User: A tryptophan sits on a loop just past a strand of my target, a CARDB domain-containing protein from Katanobacteria. What does this site want from a 91-residue minibinder?

Target: MGQVLPTQFQGENASIPWVLSFTWATTVSSPTSVTAYKNGSDVSSTVLSGSNSVSGTNLTLKNLGSTTGGELYIIDIVVAVDGVTDEWWLPVQVLKETTGKTT

Starting binder: GSLVISEDGNPSLYADLSEDMPLSISYYKDNSIILVIVKSEEELLDIMEEILRENGFSEEQIEEILDIVRENKGKGPYIVREDGSVYLLER

Predicted structure:
Amino acid sequence: MGQVLPTQFQGENASIPWVLSFTWATTVSSPTSVTAYKNGSDVSSTVLSGSNSVSGTNLTLKNLGSTTGGELYIIDIVVAVDGVTDEWWLPVQVLKETTGKTT
Amino acid sequence: GSLVISEDGNPSLYADLSEDMPLSISYYKDNSIILVIVKSEEELLDIMEEILRENGFSEEQIEEILDIVRENKGKGPYIVREDGSVYLLER
Repeated sequence: MGQVLPTQFQGENASIPWVLSFTWATTVSSPTSVTAYKNGSDVSSTVLSGSNSVSGTNLTLKNLGSTTGGELYIIDIVVAVDGVTDEWWLPVQVLKETTGKTT
Repeated sequence: GSLVISEDGNPSLYADLSEDMPLSISYYKDNSIILVIVKSEEELLDIMEEILRENGFSEEQIEEILDIVRENKGKGPYIVREDGSVYLLER
């Protein structure tokens, strides 16, 4: 069972990369996998774009975008930190941003 | 709906000191959201201090904010607003 990170928030119109900074680490490897789930279904091809990258001990994930407000997405990250492969779940609660927009 | 990270365009600091979860701080920087994962409360408070200083808070404001977090340990998550006020989110 992986480690579950505190739930994070993102607007439905955003397309942003999340950066995971592993403060204790000496090395962070390119991730084995980064997968986005909604309701248990893999929606990576819909909501993840770009590429993952590592700089120092910071892991920059693909942009999370094209999401639906009100939905909870689980980003499943499998990555080796100091040579130990582990699984992290990053829950992202996507919020509606359309208050006050009408046409 | 409210967006903690980008609703008002101001940076927010989100910290969780709960023993039941990995300790973390998240904040907006350079068109990205940085989620800092830490192994100890002492490290979390040190990093929070650095982030607050980078965002222009005075030493007096920083100490006041850190005191609030220390006094409310085990509660969270915390949001620090631009004016230095600290909010606790209920789980």

Model: The structures and binding outcomes here are all predictions from modeled interfaces, not measurements. The binder's third strand pairs with the target's backbone from Pro17 to Thr23, next to that tryptophan, Trp24. Its other strands meet the target from Pro6 to Phe9. Each step is compared with the best design so far.

User: What does valine in place of the binder's Ile5 do?

Model: Ile5 grazes target Phe9 from a loop. Predicted binding is about the same, so isoleucine stays. Valine makes no lasting contact.

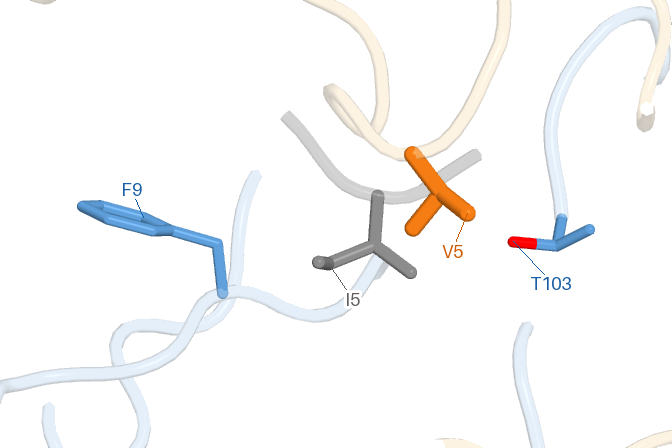
Valine (orange) in place of Ile5 (gray), with target Phe9 and Thr103 (blue). In every panel, a dashed line is a polar contact in that particular model; the text follows the consensus of the predictions, so the two can differ.

User: Alanine in place of Ser2?

Model: This loop serine has no steady target partner. The change looks neutral and is dropped. Alanine finds no partner either.

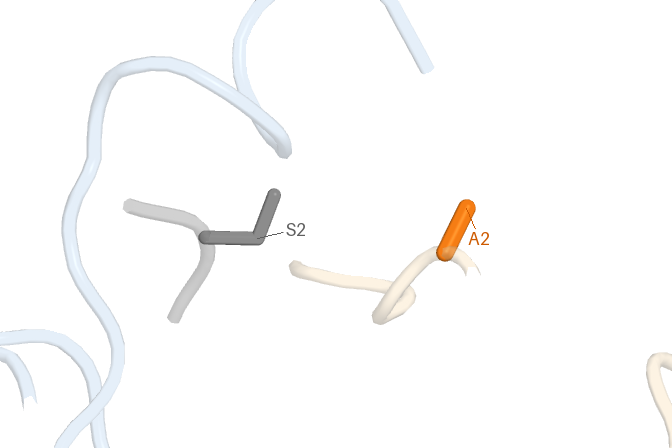
Alanine in place of Ser2, with the old binder overlaid on the new pose.

User: Histidine in place of Val4?

Model: The binder's Val4, also in a loop, brushes target Leu95. Little difference is expected, so valine remains. Histidine loses that faint contact.

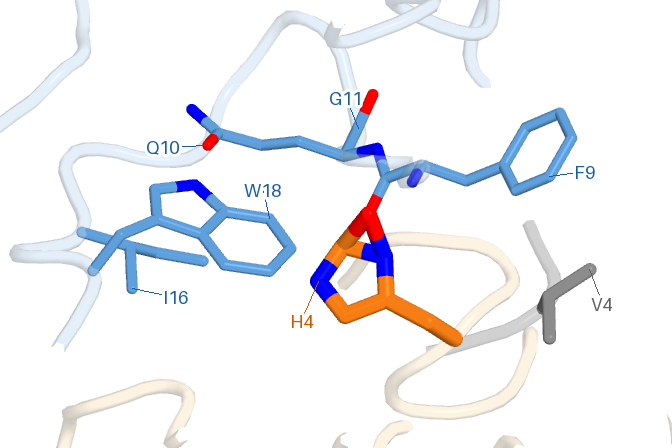
Histidine in place of Val4, with target Phe9, Gln10 and Trp18.

User: Serine in place of Gly1, with threonine in place of Ser24?

Model: Gly1 has no regular contact, while Ser24, on the second strand, rests against target Pro6. The pair is predicted to bind better and is kept. Threonine holds that contact, position 1 stays free, and binder Leu35 gains target Leu90. Threonine's preference for strands may contribute, but neither change is tested alone.

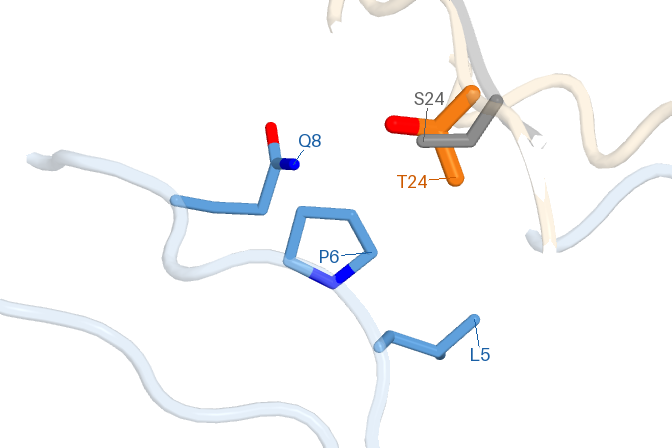
Threonine in place of Ser24, with target Leu5, Pro6 and Gln8.

User: Arginine in place of Glu7, and phenylalanine in place of Leu35?

Model: Glu7 is on a loop off the interface. Leu35 lies against target Gln8 and Leu90, and its backbone pairs with Val19 and Ser21. This step is expected to hurt badly and is discarded. No reliable pose emerges. The ring may crowd the paired strands, though arginine could also be responsible.

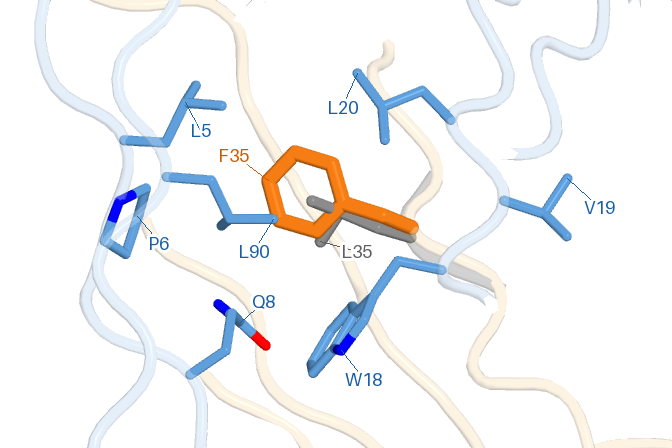
Phenylalanine in place of Leu35, with target Gln8, Val19, Leu20 and Leu90.

User: Proline in place of Ser6, plus alanine in place of Val38?

Model: Of these loop residues, only Val38 has a steady partner, target Thr23. Together the changes are predicted to boost binding, and both carry forward. Proline skims target Leu95, and alanine skims Thr23 and Trp24. Binder Pro22 now meets target Val4, and binder Glu43 settles against Thr23. Proline may stiffen its loop, but the credit cannot be divided.

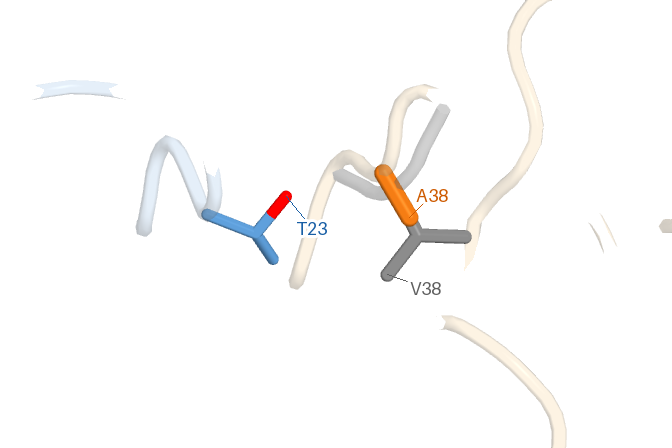
Alanine in place of Val38, with target Thr23.

User: Threonine in place of Ile37, and methionine in place of Lys39?

Model: Ile37 nestles among target Leu5, Phe22, Trp24 and Trp88, its backbone bonded to Ser21 and Thr23. Lys39 leans on target Trp24 from a loop. The design is predicted to bind far worse and is set aside. It cannot be placed with confidence. Small, polar threonine probably suits that hydrophobic cluster poorly, although methionine may share the blame.

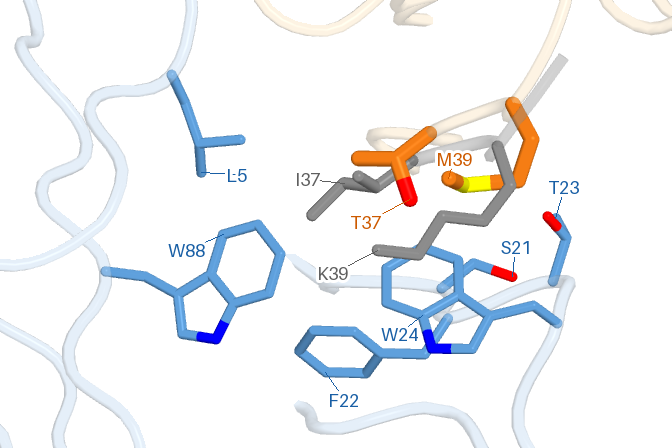
Threonine and methionine in place of Ile37 and Lys39, with target Leu5, Phe22, Trp24 and Trp88.

User: Histidine in place of Pro22, with asparagine in place of Ser32?

Model: Pro22, in a loop, touches target Val4 and Leu5. Ser32, on the third strand, grazes target Ile16, Pro17 and Val19. These changes are predicted to diminish binding sharply, so neither stays. Histidine hydrogen-bonds to target Gln3 and meets Leu5 and Trp88, while asparagine rests on Val19. Those contacts do not explain the loss.

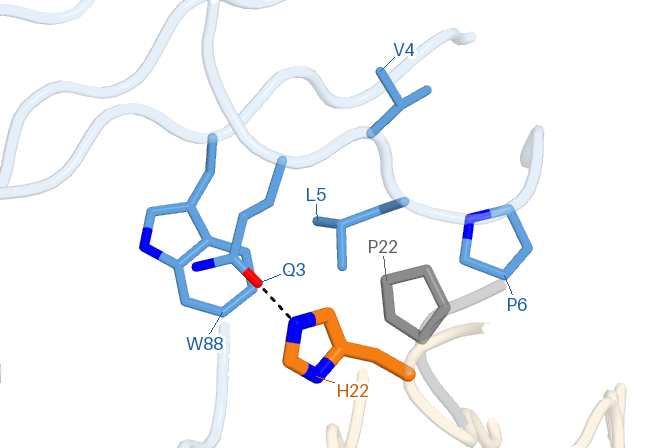
Histidine in place of Pro22, with target Gln3, Val4, Leu5 and Trp88.

User: Glutamate in place of Ser26?

Model: Ser26 hydrogen-bonds to target Gln8 from the second strand. The change is expected to hurt greatly, and serine is retained. There is no dependable pose to inspect, but a longer, charged side chain likely cannot fit where the small hydroxyl does.

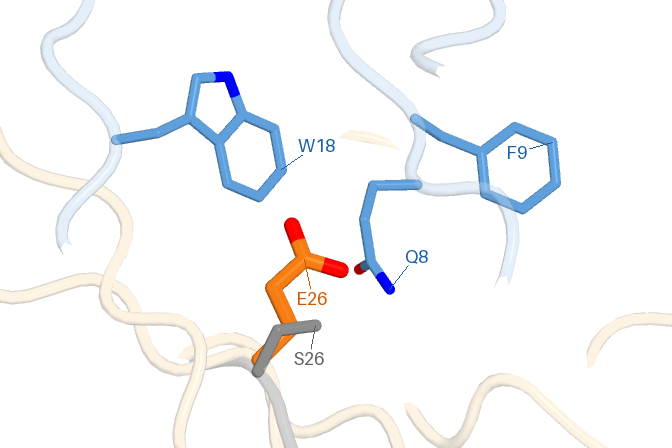
Glutamate in place of Ser26, with target Gln8, Phe9 and Trp18.

User: Valine in place of Ser12?

Model: Ser12, on the first strand, makes no stable target contact. This version is predicted to bind better and becomes the best design so far. Valine also stays off the target, while binder Leu35 picks up contact with target Gln8. The benefit may be indirect, with a beta-branched residue steadying the sheet.

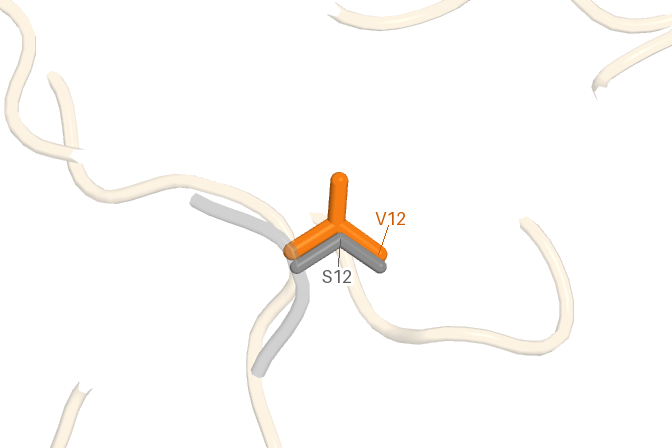
Valine in place of Ser12, with no target residue close enough to show.

User: Arginine in place of Lys39?

Model: Lys39 lies against target Trp24. Predicted binding hardly moves, so lysine stays. Arginine makes the same contact, presumably because either long, positive side chain can lie along the ring.

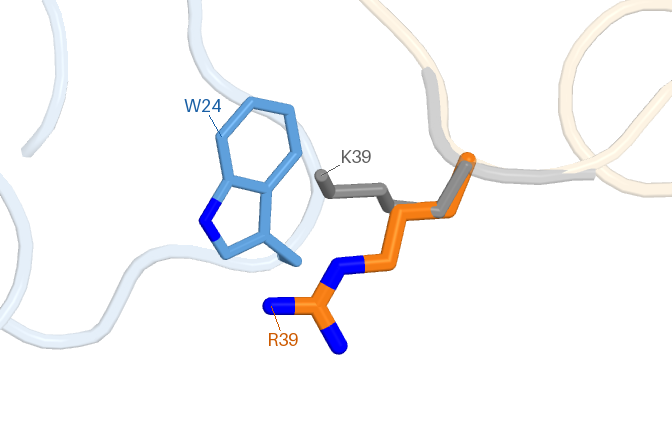
Arginine in place of Lys39, with target Trp24.

User: What about valine in place of Ile5 on this design?

Model: Ile5 now lightly touches target Phe9, Leu95 and Lys101. Here the change is expected to help, and it is adopted. Valine only brushes Phe9 and Leu95, so the contacts offer little explanation. Since the same change is neutral in the starting design, its value seems to depend on the intervening changes.

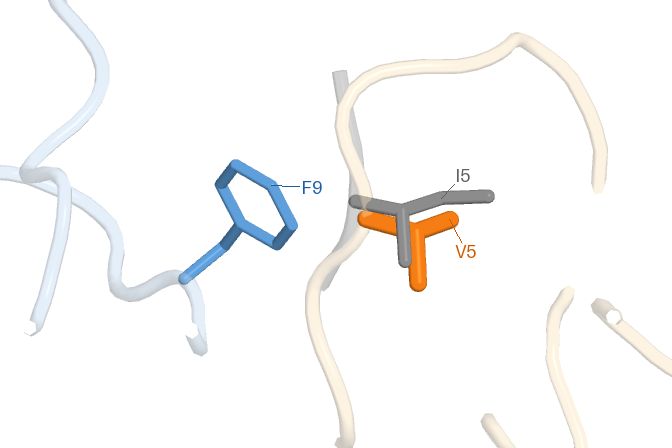
Valine in place of Ile5, with target Phe9.

User: Valine in place of Leu35?

Model: Leu35 contacts target Gln8, Leu20 and Leu90. The prediction is essentially level, and leucine remains. Valine preserves the backbone pairing and trades target Leu90 for Trp18, suggesting that a smaller aliphatic group also fits.

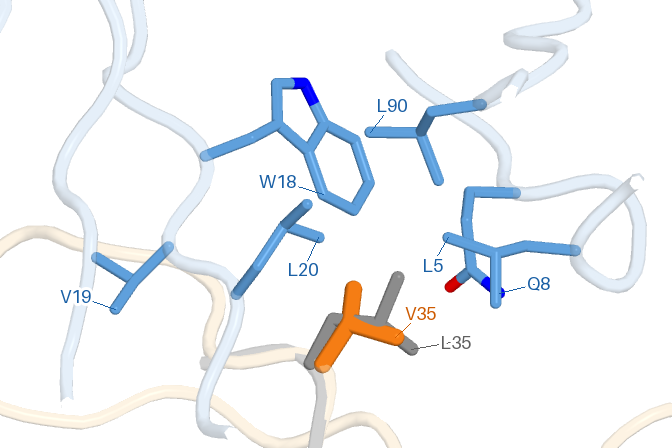
Valine in place of Leu35, with target Gln8, Trp18, Leu20 and Leu90.

User: Serine in place of the binder's Pro6, and valine in place of Lys75?

Model: That proline now sits against target Phe9, while Lys75 is on a loop outside the interface. The result is predicted to bind much worse and is dropped. Neither new residue holds the target, and the pose shifts. Binder Val4 loses target Phe9, and binder Pro22 loses target Val4. Binder Asn10, Pro11 and Ile37 gain target Gly11, Phe9 and Leu20, respectively. A loosened loop is plausible, but position 75 may matter too.

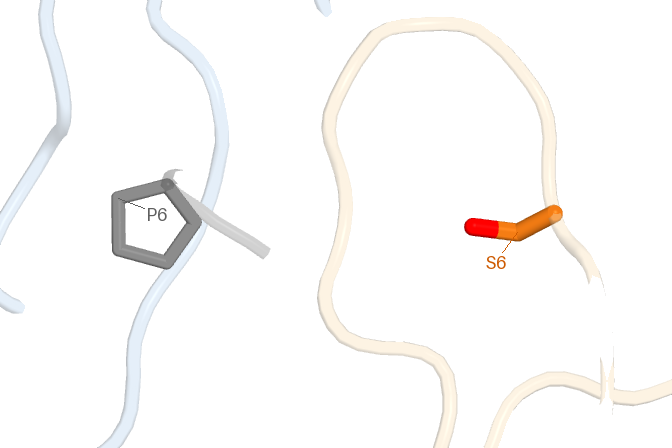
Serine in place of binder Pro6, with the old binder overlaid on the new pose.

User: Proline in place of Ser32?

Model: Ser32 only skims target Pro17 and Val19. Proline is predicted to diminish binding severely and is not kept. No trustworthy pose results. With a constrained backbone and no amide hydrogen, it may distort the strand just before binder Ile33 pairs with the target.

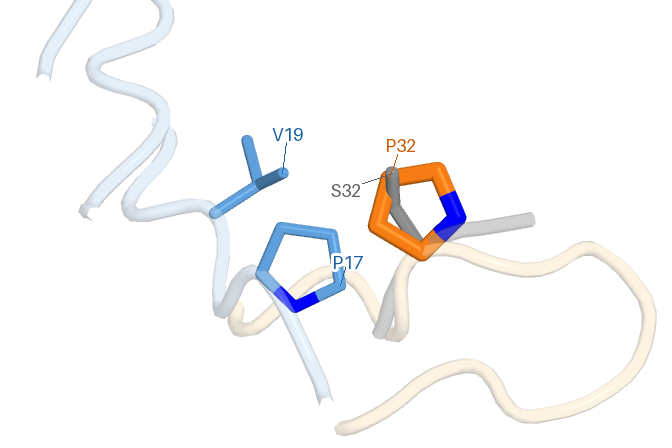
Proline in place of Ser32, with target Pro17 and Val19.

User: Glutamine in place of the binder's Val4, and aspartate in place of Val5?

Model: Val4 now presses on target Phe9, Gln10 and Leu95, and Val5 grazes Phe9 and Leu95. The pair is expected to hurt, so both valines stay. Neither replacement keeps a steady contact. Binder Tyr14 and Leu35 lose target Gln8, though binder Met21 and Tyr28 gain target Leu5 and Ile16. Polar groups probably suit this largely hydrophobic patch less well, but their separate effects are unknown.

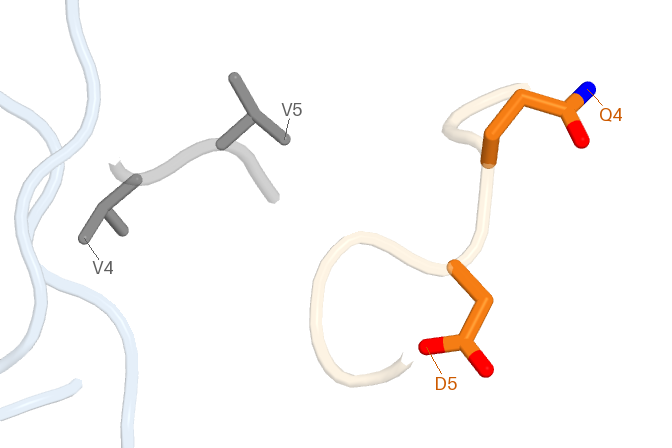
Glutamine and aspartate in place of binder Val4 and Val5, with the old binder overlaid on the new pose.

User: Which design comes out best, and what does it teach?

Model: The best overall is: SSLVVPEDGNPVLYADLSEDMPLTISYYKDNSIILVIAKSEEELLDIMEEILRENGFSEEQIEEILDIVRENKGKGPYIVREDGSVYLLER

It carries Ser1, Val5, Pro6, Val12, Thr24 and Ala38. It is predicted to bind far better than the start, with a confidently modeled interface.

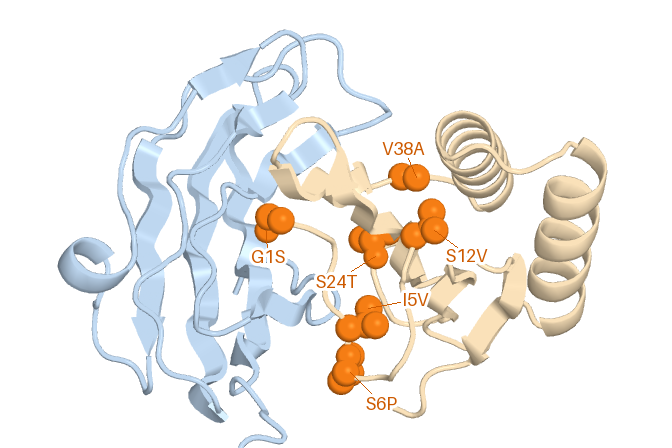
The final complex, with the target pale blue, the binder pale orange and the changed side chains as orange spheres.

The predictions favor a binder strand whose Ile33, Leu35 and Ile37 pair with the target's backbone. Position 35 accepts leucine or valine, and hydrophobic Ile37 fills the cluster around target Trp24, whose ring takes lysine or arginine at binder position 39. Small, polar Ser26 bonds to target Gln8. The binder's nonpolar Val4 and Pro6 join its Tyr14 against target Phe9, while its Pro22 and Thr24 cover target Val4 to Pro6. Valine is favored at binder positions 12 and, in this setting, 5, despite little or no contact.

The clearest things to avoid in the binder are glutamate at 26 and proline at 32. Paired changes also caution, less certainly, against an aromatic ring at 35, polar residues at 4, 5 or 37, and removing the prolines at 6 and 22.